# Reshaping a helical minibinder for integration host factor subunit beta

Our target was bacterial integration host factor subunit beta.

Target sequence: MTKSDLIEQLAASRMHMPAKDVEAAIKEILEQMASTLQNGDRIEIRGFGSFSLHYRAPRVGRNPKTGDKVELTGKYVPHFKPGKELRERVNIAE

Starting minibinder: MSEKEKEKLEELIVLLAFALFTLDVVADMKEEARKEYEEWKKKLGEPDEEIKKEYKEFMKQKEEIEKEYEKLARELAKEIEEIKKKQ

Here is the predicted structure of the unmutated complex.
């Protein structure tokens, strides 16, 4: 699922709010993005970047002094890859 | 507010949300890398210089992203406030 799909869904339902509701709209978008990522879905925003979960595999090493086995648990970690056209995309004054 | 101004405001709100989410994700990436580095160091001893260099480069890259996106977020917030003031 692209982030464009999610944004269109949110914009269609909520973006004509009064100015004090701007903060509420931002919070709701952030919650939708977090929920999307937690479900294992990728968020891709052309020109801005992408968000995903990367699985960090379990790692096993040995303490060189004792020979004891050391294990790092595997888990999903968040990952962000920035887009090439980041600032030009949003047309922000230099 | 004109229809054109509403569309601009909606776009700015979405972009600000993206910038803020980026900052959250990068902060998590830094914290996770820091935890992994310290856990490895604690269990396996002082990392060699190559591992230290890779960790420092990773953190520097993320800090540069944070600086860029913090600036972007501030600029977007300012534009949103300017549109709100016209109303």
């Amino acid at each position: 699922m692209t982030k464009s799909d999610l944004i269109e869904q949110l914009a269609a339902s909520r973006m004509h709010m009064p100015a004090k509701d701007v903060e509420a709209a931002i919070k709701e978008i952030l919650e939708q993005m977090a929920s999307t990522l937690q479900n294992g879905d990728r968020i891709e925003i052309r020109g801005f970047g992408s968000f995903s979960l990367h699985y960090r595999a379990p790692r096993v090493g040995r303490n060189p002094k004792t020979g004891d086995k050391v294990e790092l648990t595997g888990k999903y970690v968040p990952h962000f890859k920035p887009g090439k056209e980041l600032r030009e995309r949003v047309n922000i004054a230099e | 507010m004109s229809e054109k101004e509403k569309e601009k405001l909606e776009e700015l709100i979405v972009l600000l949300a993206f910038a803020l989410f980026t900052l959250d994700v990068v902060a998590d990436m830094k914290e996770e890398a820091r935890k992994e580095y310290e856990e490895w160091k604690k269990k396996l001893g002082e990392p060699d210089e190559e591992i230290k260099k890779e960790y420092k480069e990773f953190m520097k890259q993320k800090e540069e992203i944070e600086k860029e996106y913090e600036k972007l977020a501030r600029e977007l917030a300012k534009e949103i406030e300017e549109i709100k003031k016209k109303q």

Every structure and verdict here reflects how a computer model saw the interface, and none was measured at the bench.

## 1. L20P

We began with the starting design as the template, meaning the best design so far. L20P replaced a leucine in the binder's first helix that only grazed the target's Ile26 and Leu30. The variant ranked far lower, and the model could not place it reliably. Proline lacks the amide hydrogen a helix needs, so it probably distorted the main binding helix.

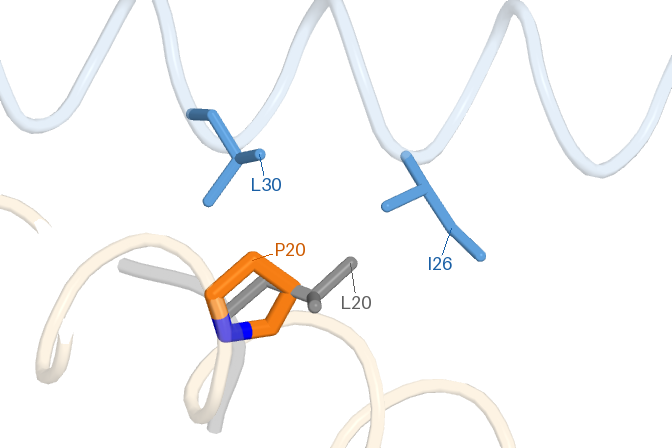
L20P near the target's Ile26 and Leu30, with the old side chain gray, the new one orange and target residues blue. Each close-up shows one of several predicted models, with close polar atoms joined by dashes; the text counts only contacts that most of the models share.

## 2. F21Y

One position along, the binder's Phe21 nestled among the target's Leu30, Met33, Ala34, Leu37 and Phe51. F21Y added just a hydroxyl, and was predicted to be strongly deleterious. No dependable binding mode emerged. Presumably this greasy pocket offered the hydroxyl neither room nor a hydrogen-bond partner.

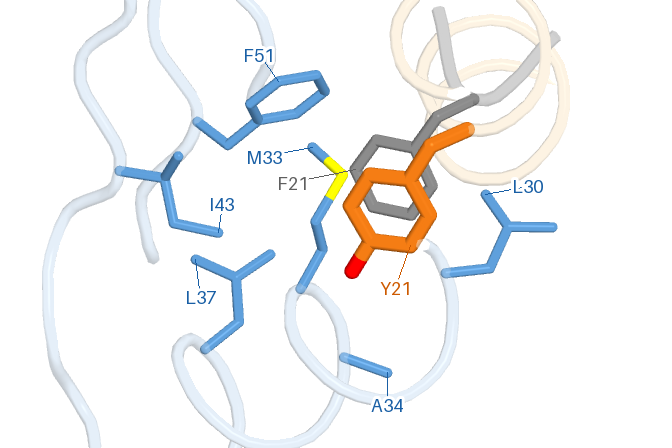
F21Y among the target's Leu30, Met33, Ala34, Leu37 and Phe51.

## 3. L72D

Over on the second helix, L72D changed a leucine that leaned against the target's Phe48. The modelled interface deteriorated sharply, leaving the arrangement uncertain. Aspartate is costly to shield from water and a poor helix former, and either could have mattered.

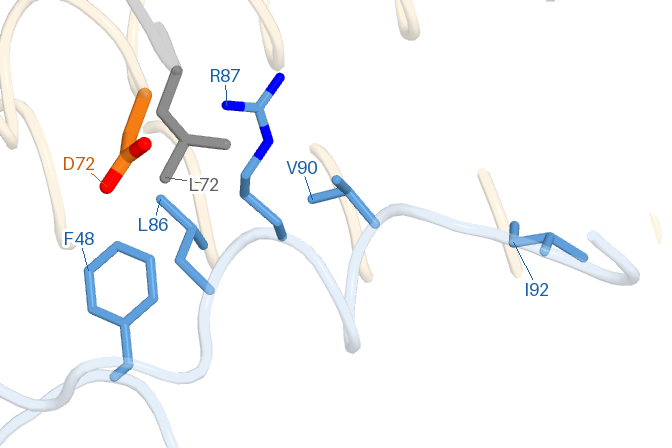
L72D near the target's Phe48 and Leu86.

## 4. E32K

What about charge? The binder's Glu32, in the first helix, formed a salt bridge with the target's Lys75, and E32K reversed its sign. This was predicted to destabilize the complex severely, and no clear pose survived. An attraction had likely become a repulsion.

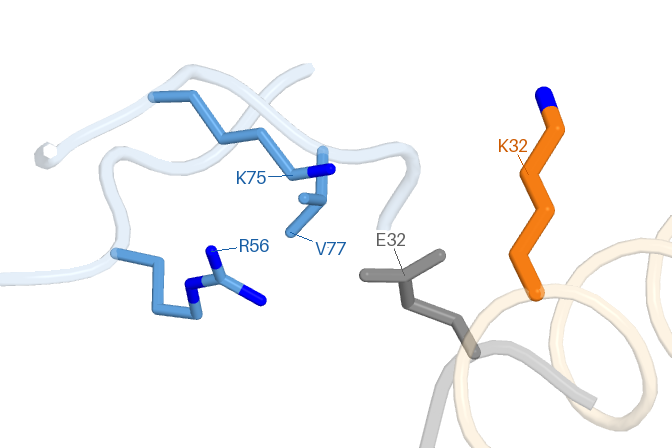
E32K near the target's Arg56 and Lys75.

## 5. E32Q

E32Q kept the shape of that same glutamate, Lys75's partner, while removing its charge. The variant ranked lower, though less drastically than the lysine version. Gln32 hydrogen-bonded to Lys75, and the binder's Leu72 picked up the target's Leu86. The order of glutamate, glutamine, then lysine suggests that the negative charge itself helped.

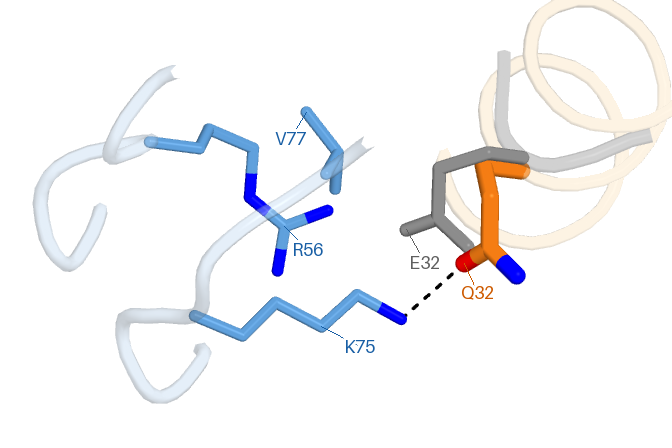
E32Q beside the target's Lys75, Arg56 and Val77.

## 6. T22V

Thr22, in the binder's first helix, rested against the target's Phe51 and Phe80. T22V exchanged its hydroxyl for a methyl group. The modelled interface improved, and this variant became the template. Val22 kept both contacts and also reached the target's Phe48. A nonpolar group of about the same size probably suited these aromatic surroundings better.

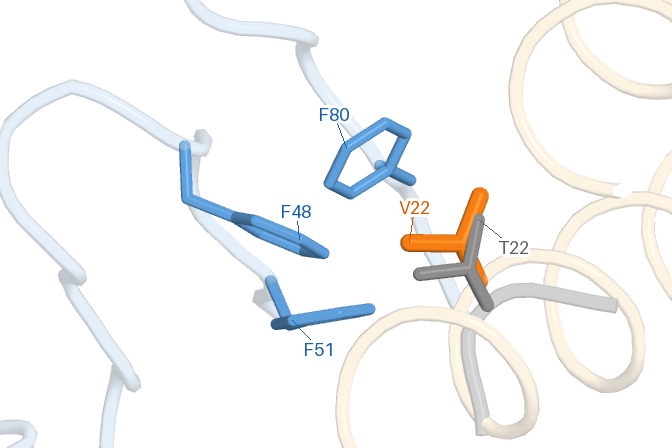
T22V among the target's Phe48, Phe51 and Phe80.

## 7. E32K with Val22 in place

E32K came up again on the new template, where Glu32 still paired with the target's Lys75. The variant ranked far lower, with no trustworthy placement. Val22 evidently could not offset the presumed repulsion.

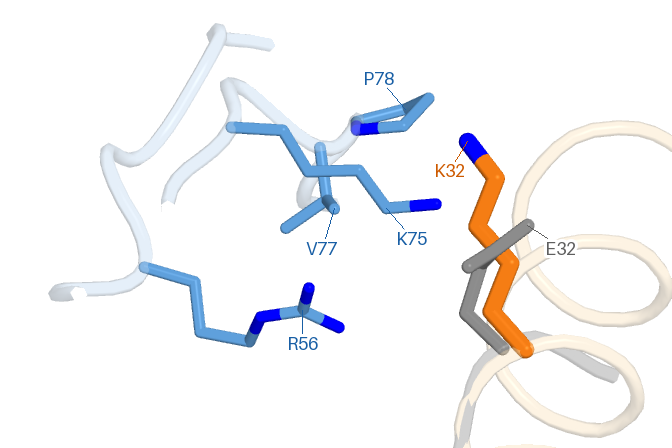
E32K superimposed on the earlier design's pose, near the target's Arg56 and Lys75.

## 8. K8R, L15E, L20M and M29L

These mutations all fell in the first helix. Lys8 had no lasting partner, Leu15 brushed the target's Lys3 and Phe48, Leu20 skimmed Ile26 and Leu30, and Met29 met His79. Together they were predicted to be highly deleterious.

Yet the contacts looked reasonable. Glu15 formed a salt bridge with Lys3 and lay against Phe48, Met20 engaged Ile26 and Leu30, and Leu29 shifted to Pro78, while Arg8 stayed free. A charge beside Phe48 may have been costly, but no mutation was isolated.

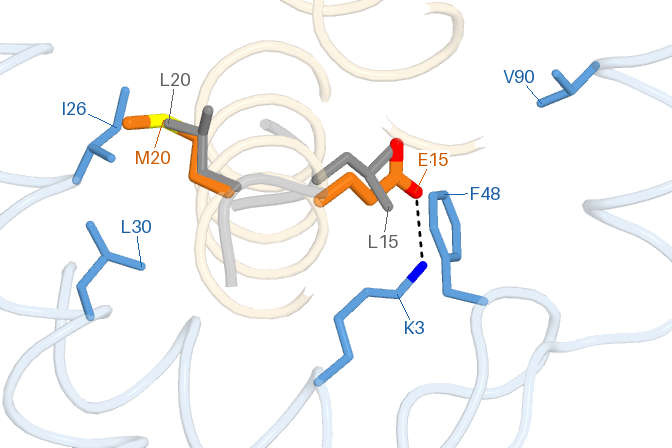
L15E and L20M near the target's Lys3, Ile26, Leu30 and Phe48.

## 9. L16R, A17M, E36G and E75A

Here the binder's Leu16 had touched the target's Ile26, Ala17 had touched Ile29, and Glu36 had paired with Arg56 and Arg59. Glu75, on the second helix, had no regular partner. The modelled interface deteriorated badly, and the pose became unreliable. Charge on a hydrophobic face, crowding at position 17, or a flexible glycine replacing salt bridges could each have contributed.

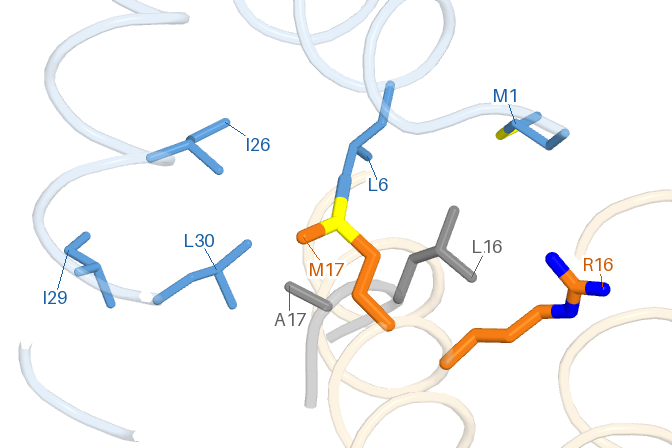
A17M and L16R near the target's Ile26, Ile29 and Leu30.

## 10. A17L, F21M, Y69F and L72F

In the template, Ala17 met the target's Ile29, Phe21 filled its pocket, and Leu72 lightly touched Phe48. The binder's Tyr69 lay against Phe48, Phe80 and Leu86, and hydrogen-bonded to the Phe48 backbone. The combination ranked far lower and could not be positioned with confidence. All the replacements were hydrophobic, so altered shape or the missing tyrosine hydroxyl seemed plausible causes.

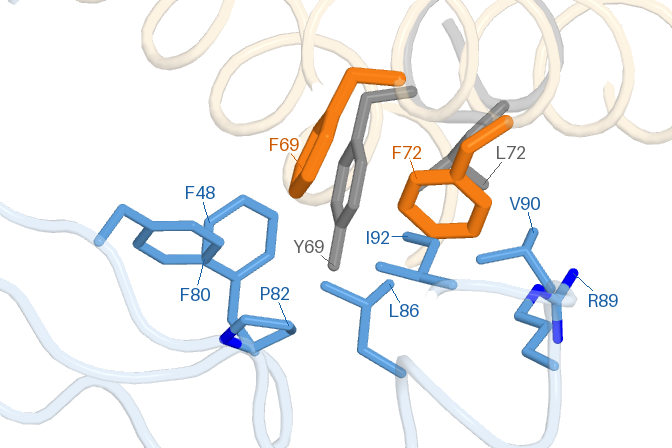
Y69F and L72F near the target's Phe48, Phe80 and Leu86.

## 11. Y69W

Y69W changed only that second-helix tyrosine, with its hydrogen bond to the target's Phe48 backbone. It was predicted to destabilize the complex greatly, and the model settled on no convincing arrangement. Tryptophan is bulkier and lacks the hydroxyl, so it probably could reproduce neither the fit nor the bond.

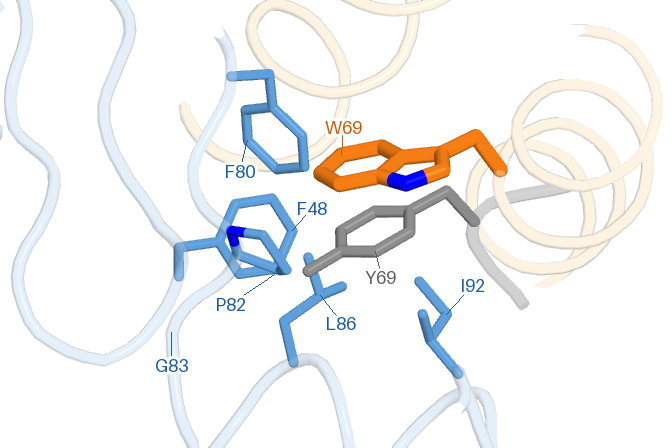
Y69W among the target's Phe48, Phe80, Gly83 and Leu86.

## 12. I13R, V14I, F21L and K84L

Along the first helix, Ile13 contacted the target's Val22, Val14 contacted Leu6 and Ile7, and Phe21 occupied the pocket by Met33. Near the end of the second helix, Lys84 touched the target's Ala19. This variant ranked far lower, its placement unresolved. Arginine in a nonpolar patch and the lost ring at position 21 were both suspects, though the effects could not be separated.

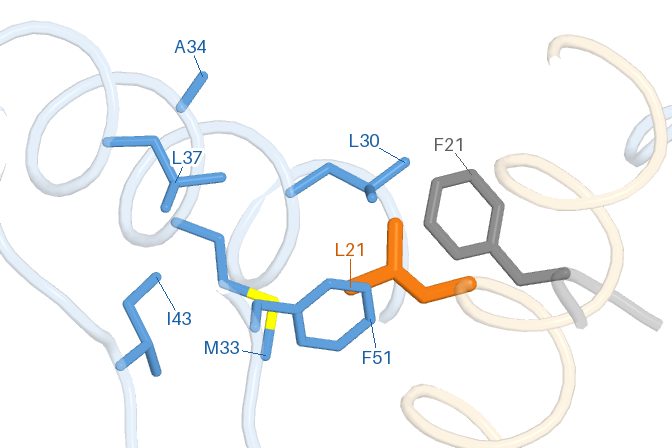
F21L among the target's Leu30, Met33, Leu37 and Phe51.

## 13. E36L

E36L put leucine in place of the first-helix glutamate that bridged the target's Arg56 and Arg59. The mutation was predicted to be deleterious. Leu36 lay against Arg56 but could form no salt bridge. A new one between the binder's Glu68 and the target's Arg87 apparently did not compensate.

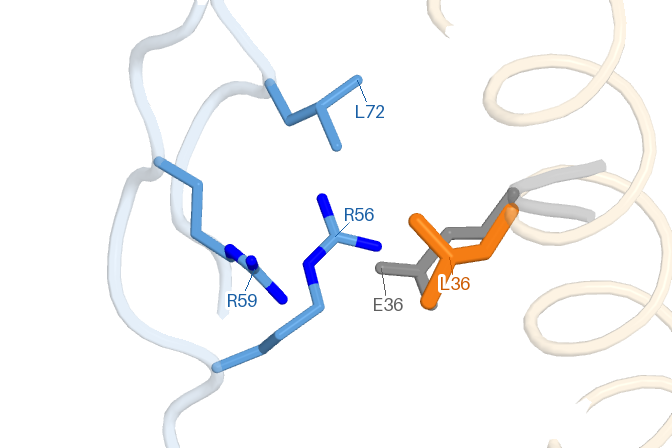
E36L near the target's Arg56, Arg59 and Leu72.

## 14. F21I

Back in the pocket lined by the target's Leu30, Met33 and Phe51, F21I swapped the binder's ring for a branched aliphatic side chain. The modelled interface deteriorated severely, with no credible pose. Given the tyrosine result too, the pocket seemed to need phenylalanine's size and flatness as well as its nonpolar character.

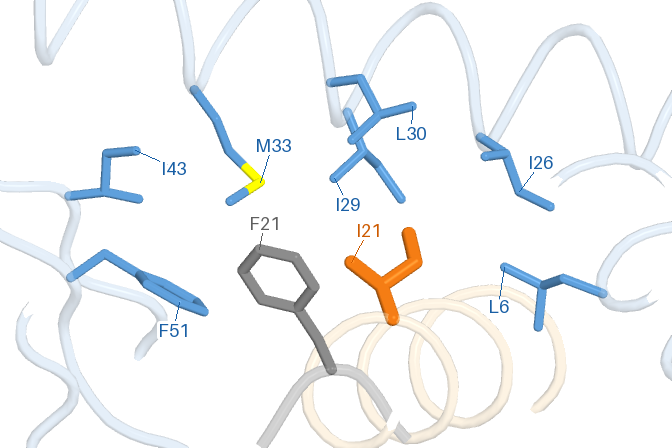
F21I near the target's Leu30, Met33, Ile43 and Phe51.

## 15. L15F

The binder's Leu15 made only glancing contact with the target's Lys3 and Phe48. L15F enlarged it, and the variant ranked far lower. Phe15 rested on Phe48 and the target's Arg89, and the binder's Glu54 gained a salt bridge to Arg59. Those added contacts did not explain the drop.

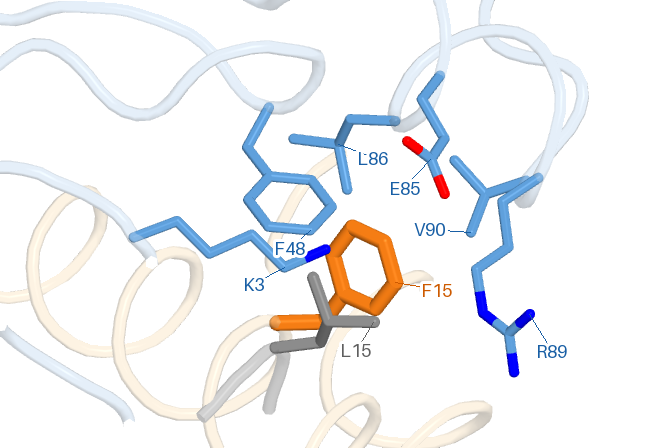
L15F near the target's Lys3, Phe48 and Arg89.

## 16. I13A, A19V, V22L and L76A

Before these mutations, the binder's Ile13 touched the target's Val22, and its Ala19 just reached Phe48. The binder's own Val22 sat among Phe48, Phe51 and Phe80, while Leu76 had no consistent target contact. The set was predicted to be strongly destabilizing, and the binding mode was left in doubt. Larger residues may have crowded the aromatic cluster, or the alanines may have left gaps.

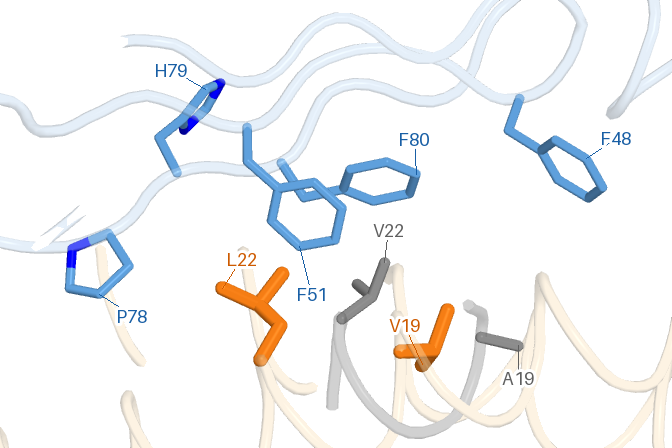
V22L and A19V near the target's Phe48, Phe51 and Phe80.

## 17. K84L

Now K84L appeared alone, replacing the second-helix lysine that touched the target's Ala19. It was predicted to be beneficial, and the variant became the template. Leu84 settled against the target's Met17 and Val22, a nonpolar patch that likely suited leucine better. Elsewhere, the binder's Phe21 reached Ile43 and its Glu54 paired with Arg59. Notice that this same mutation had sat inside the poorly ranked variant 12.

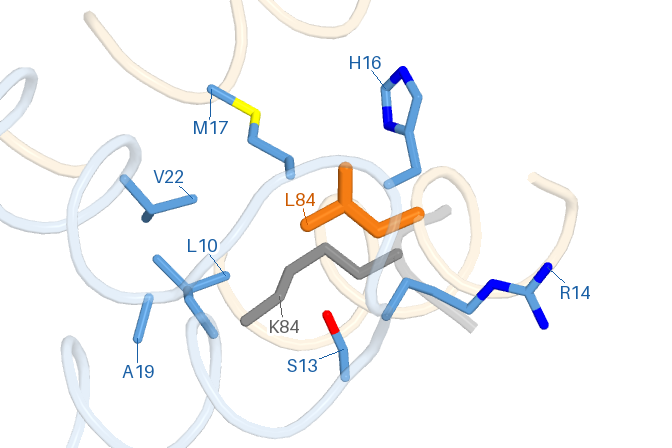
K84L near the target's Met17, Ala19 and Val22.

## 18. L12A, F18Y, L20Q and E79Q

The binder's Phe18 lay deep among the target's Met33, Ile43, Ile45, Phe48, Gly49, Phe51 and Phe80. Leu20 grazed Ile26 and Leu30, while Leu12 and Glu79 had no stable partners. This variant ranked lower.

Tyr18 hydrogen-bonded to the backbone of the target's Lys3 but lost Ile43, Gly49, Phe51 and Phe80. Gln20 met Leu30, Gln79 brushed Val90, and Ala12 stayed clear. The hydroxyl may have drawn the ring out of its pocket, although the other mutations could share the blame.

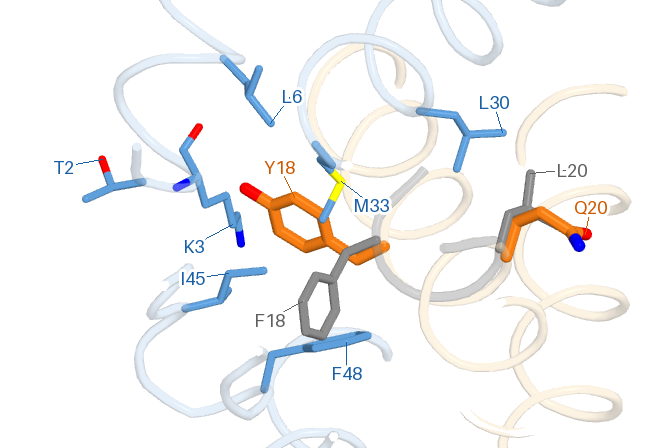
F18Y and L20Q near the target's Lys3, Leu30, Met33 and Phe48.

## 19. K8R, P47V, L72H and L84I

The binder's Lys8 skimmed the target's Ala93, and Pro47, in the connecting loop, had no steady partner. Leu72 contacted the target's Phe48, Leu86 and Val90, and Leu84 contacted Met17 and Val22. The modelled interface improved, and all these mutations were kept.

Ile84 lay against the target's Ala19 and Val22, and His72 retained only Leu86. Arg8 brushed Arg89, and Val47 brushed Arg62 and Pro64. Meanwhile the binder's Ile13 gained Ala25 and Ile26, and Ala17 gained Ile26. Closer seating of the first helix may have helped, but no single mutation could be credited.

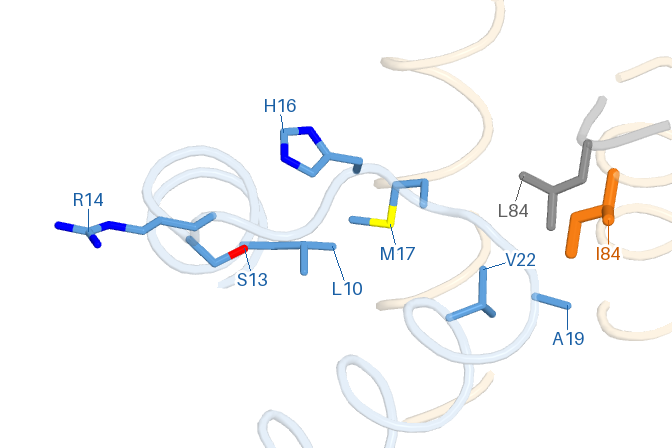
L84I near the target's Met17, Ala19 and Val22.

## What the predictions favor

Variant 19 was the best overall, ranking far higher than the start with a confidently modelled interface. It carried K8R, T22V, P47V, L72H and K84I.

Final sequence: MSEKEKERLEELIVLLAFALFVLDVVADMKEEARKEYEEWKKKLGEVDEEIKKEYKEFMKQKEEIEKEYEKHARELAKEIEEIIKKQ

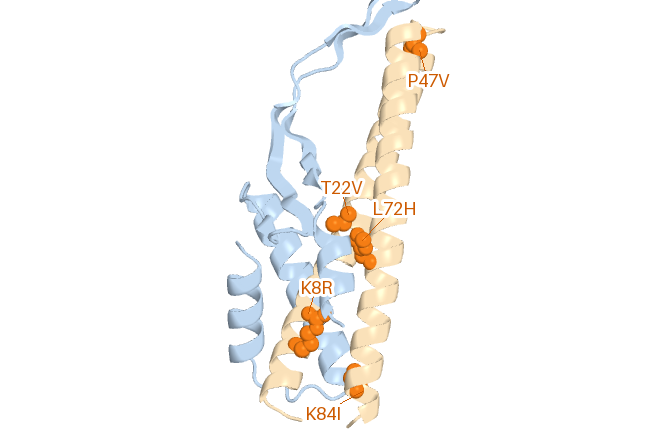
The final complex, with the target pale blue, the binder pale orange and side chains that differ from the start as orange spheres.

So what does this target want? The predictions favor an unbroken first helix with a nonpolar face. Binder positions 18 and 21 carry the core as phenylalanines, with the evidence clearest at 21. Valine at 22 suits the target's aromatic cluster, and the binder's Ile13, Val14, Leu16 and Ala17 cover the neighboring helices.

On the second helix, they favor tyrosine at 69, which hydrogen-bonded to the backbones of the target's Phe48 and Gly83 in the final model, and leucine or isoleucine at 84. Facing the target's basic strands, they favor glutamates at 32 and 36, although of these only Glu36 retained salt bridges in the final model, with Arg56 and Lys75.

The things to avoid are proline in the binding helix, tyrosine or isoleucine at 21, lysine at 32, aspartate at 72, and bulkier aromatics at 15 or 69. Added contacts alone did not guarantee a better predicted complex, and side chains generally fared best when they matched their site in both shape and polarity.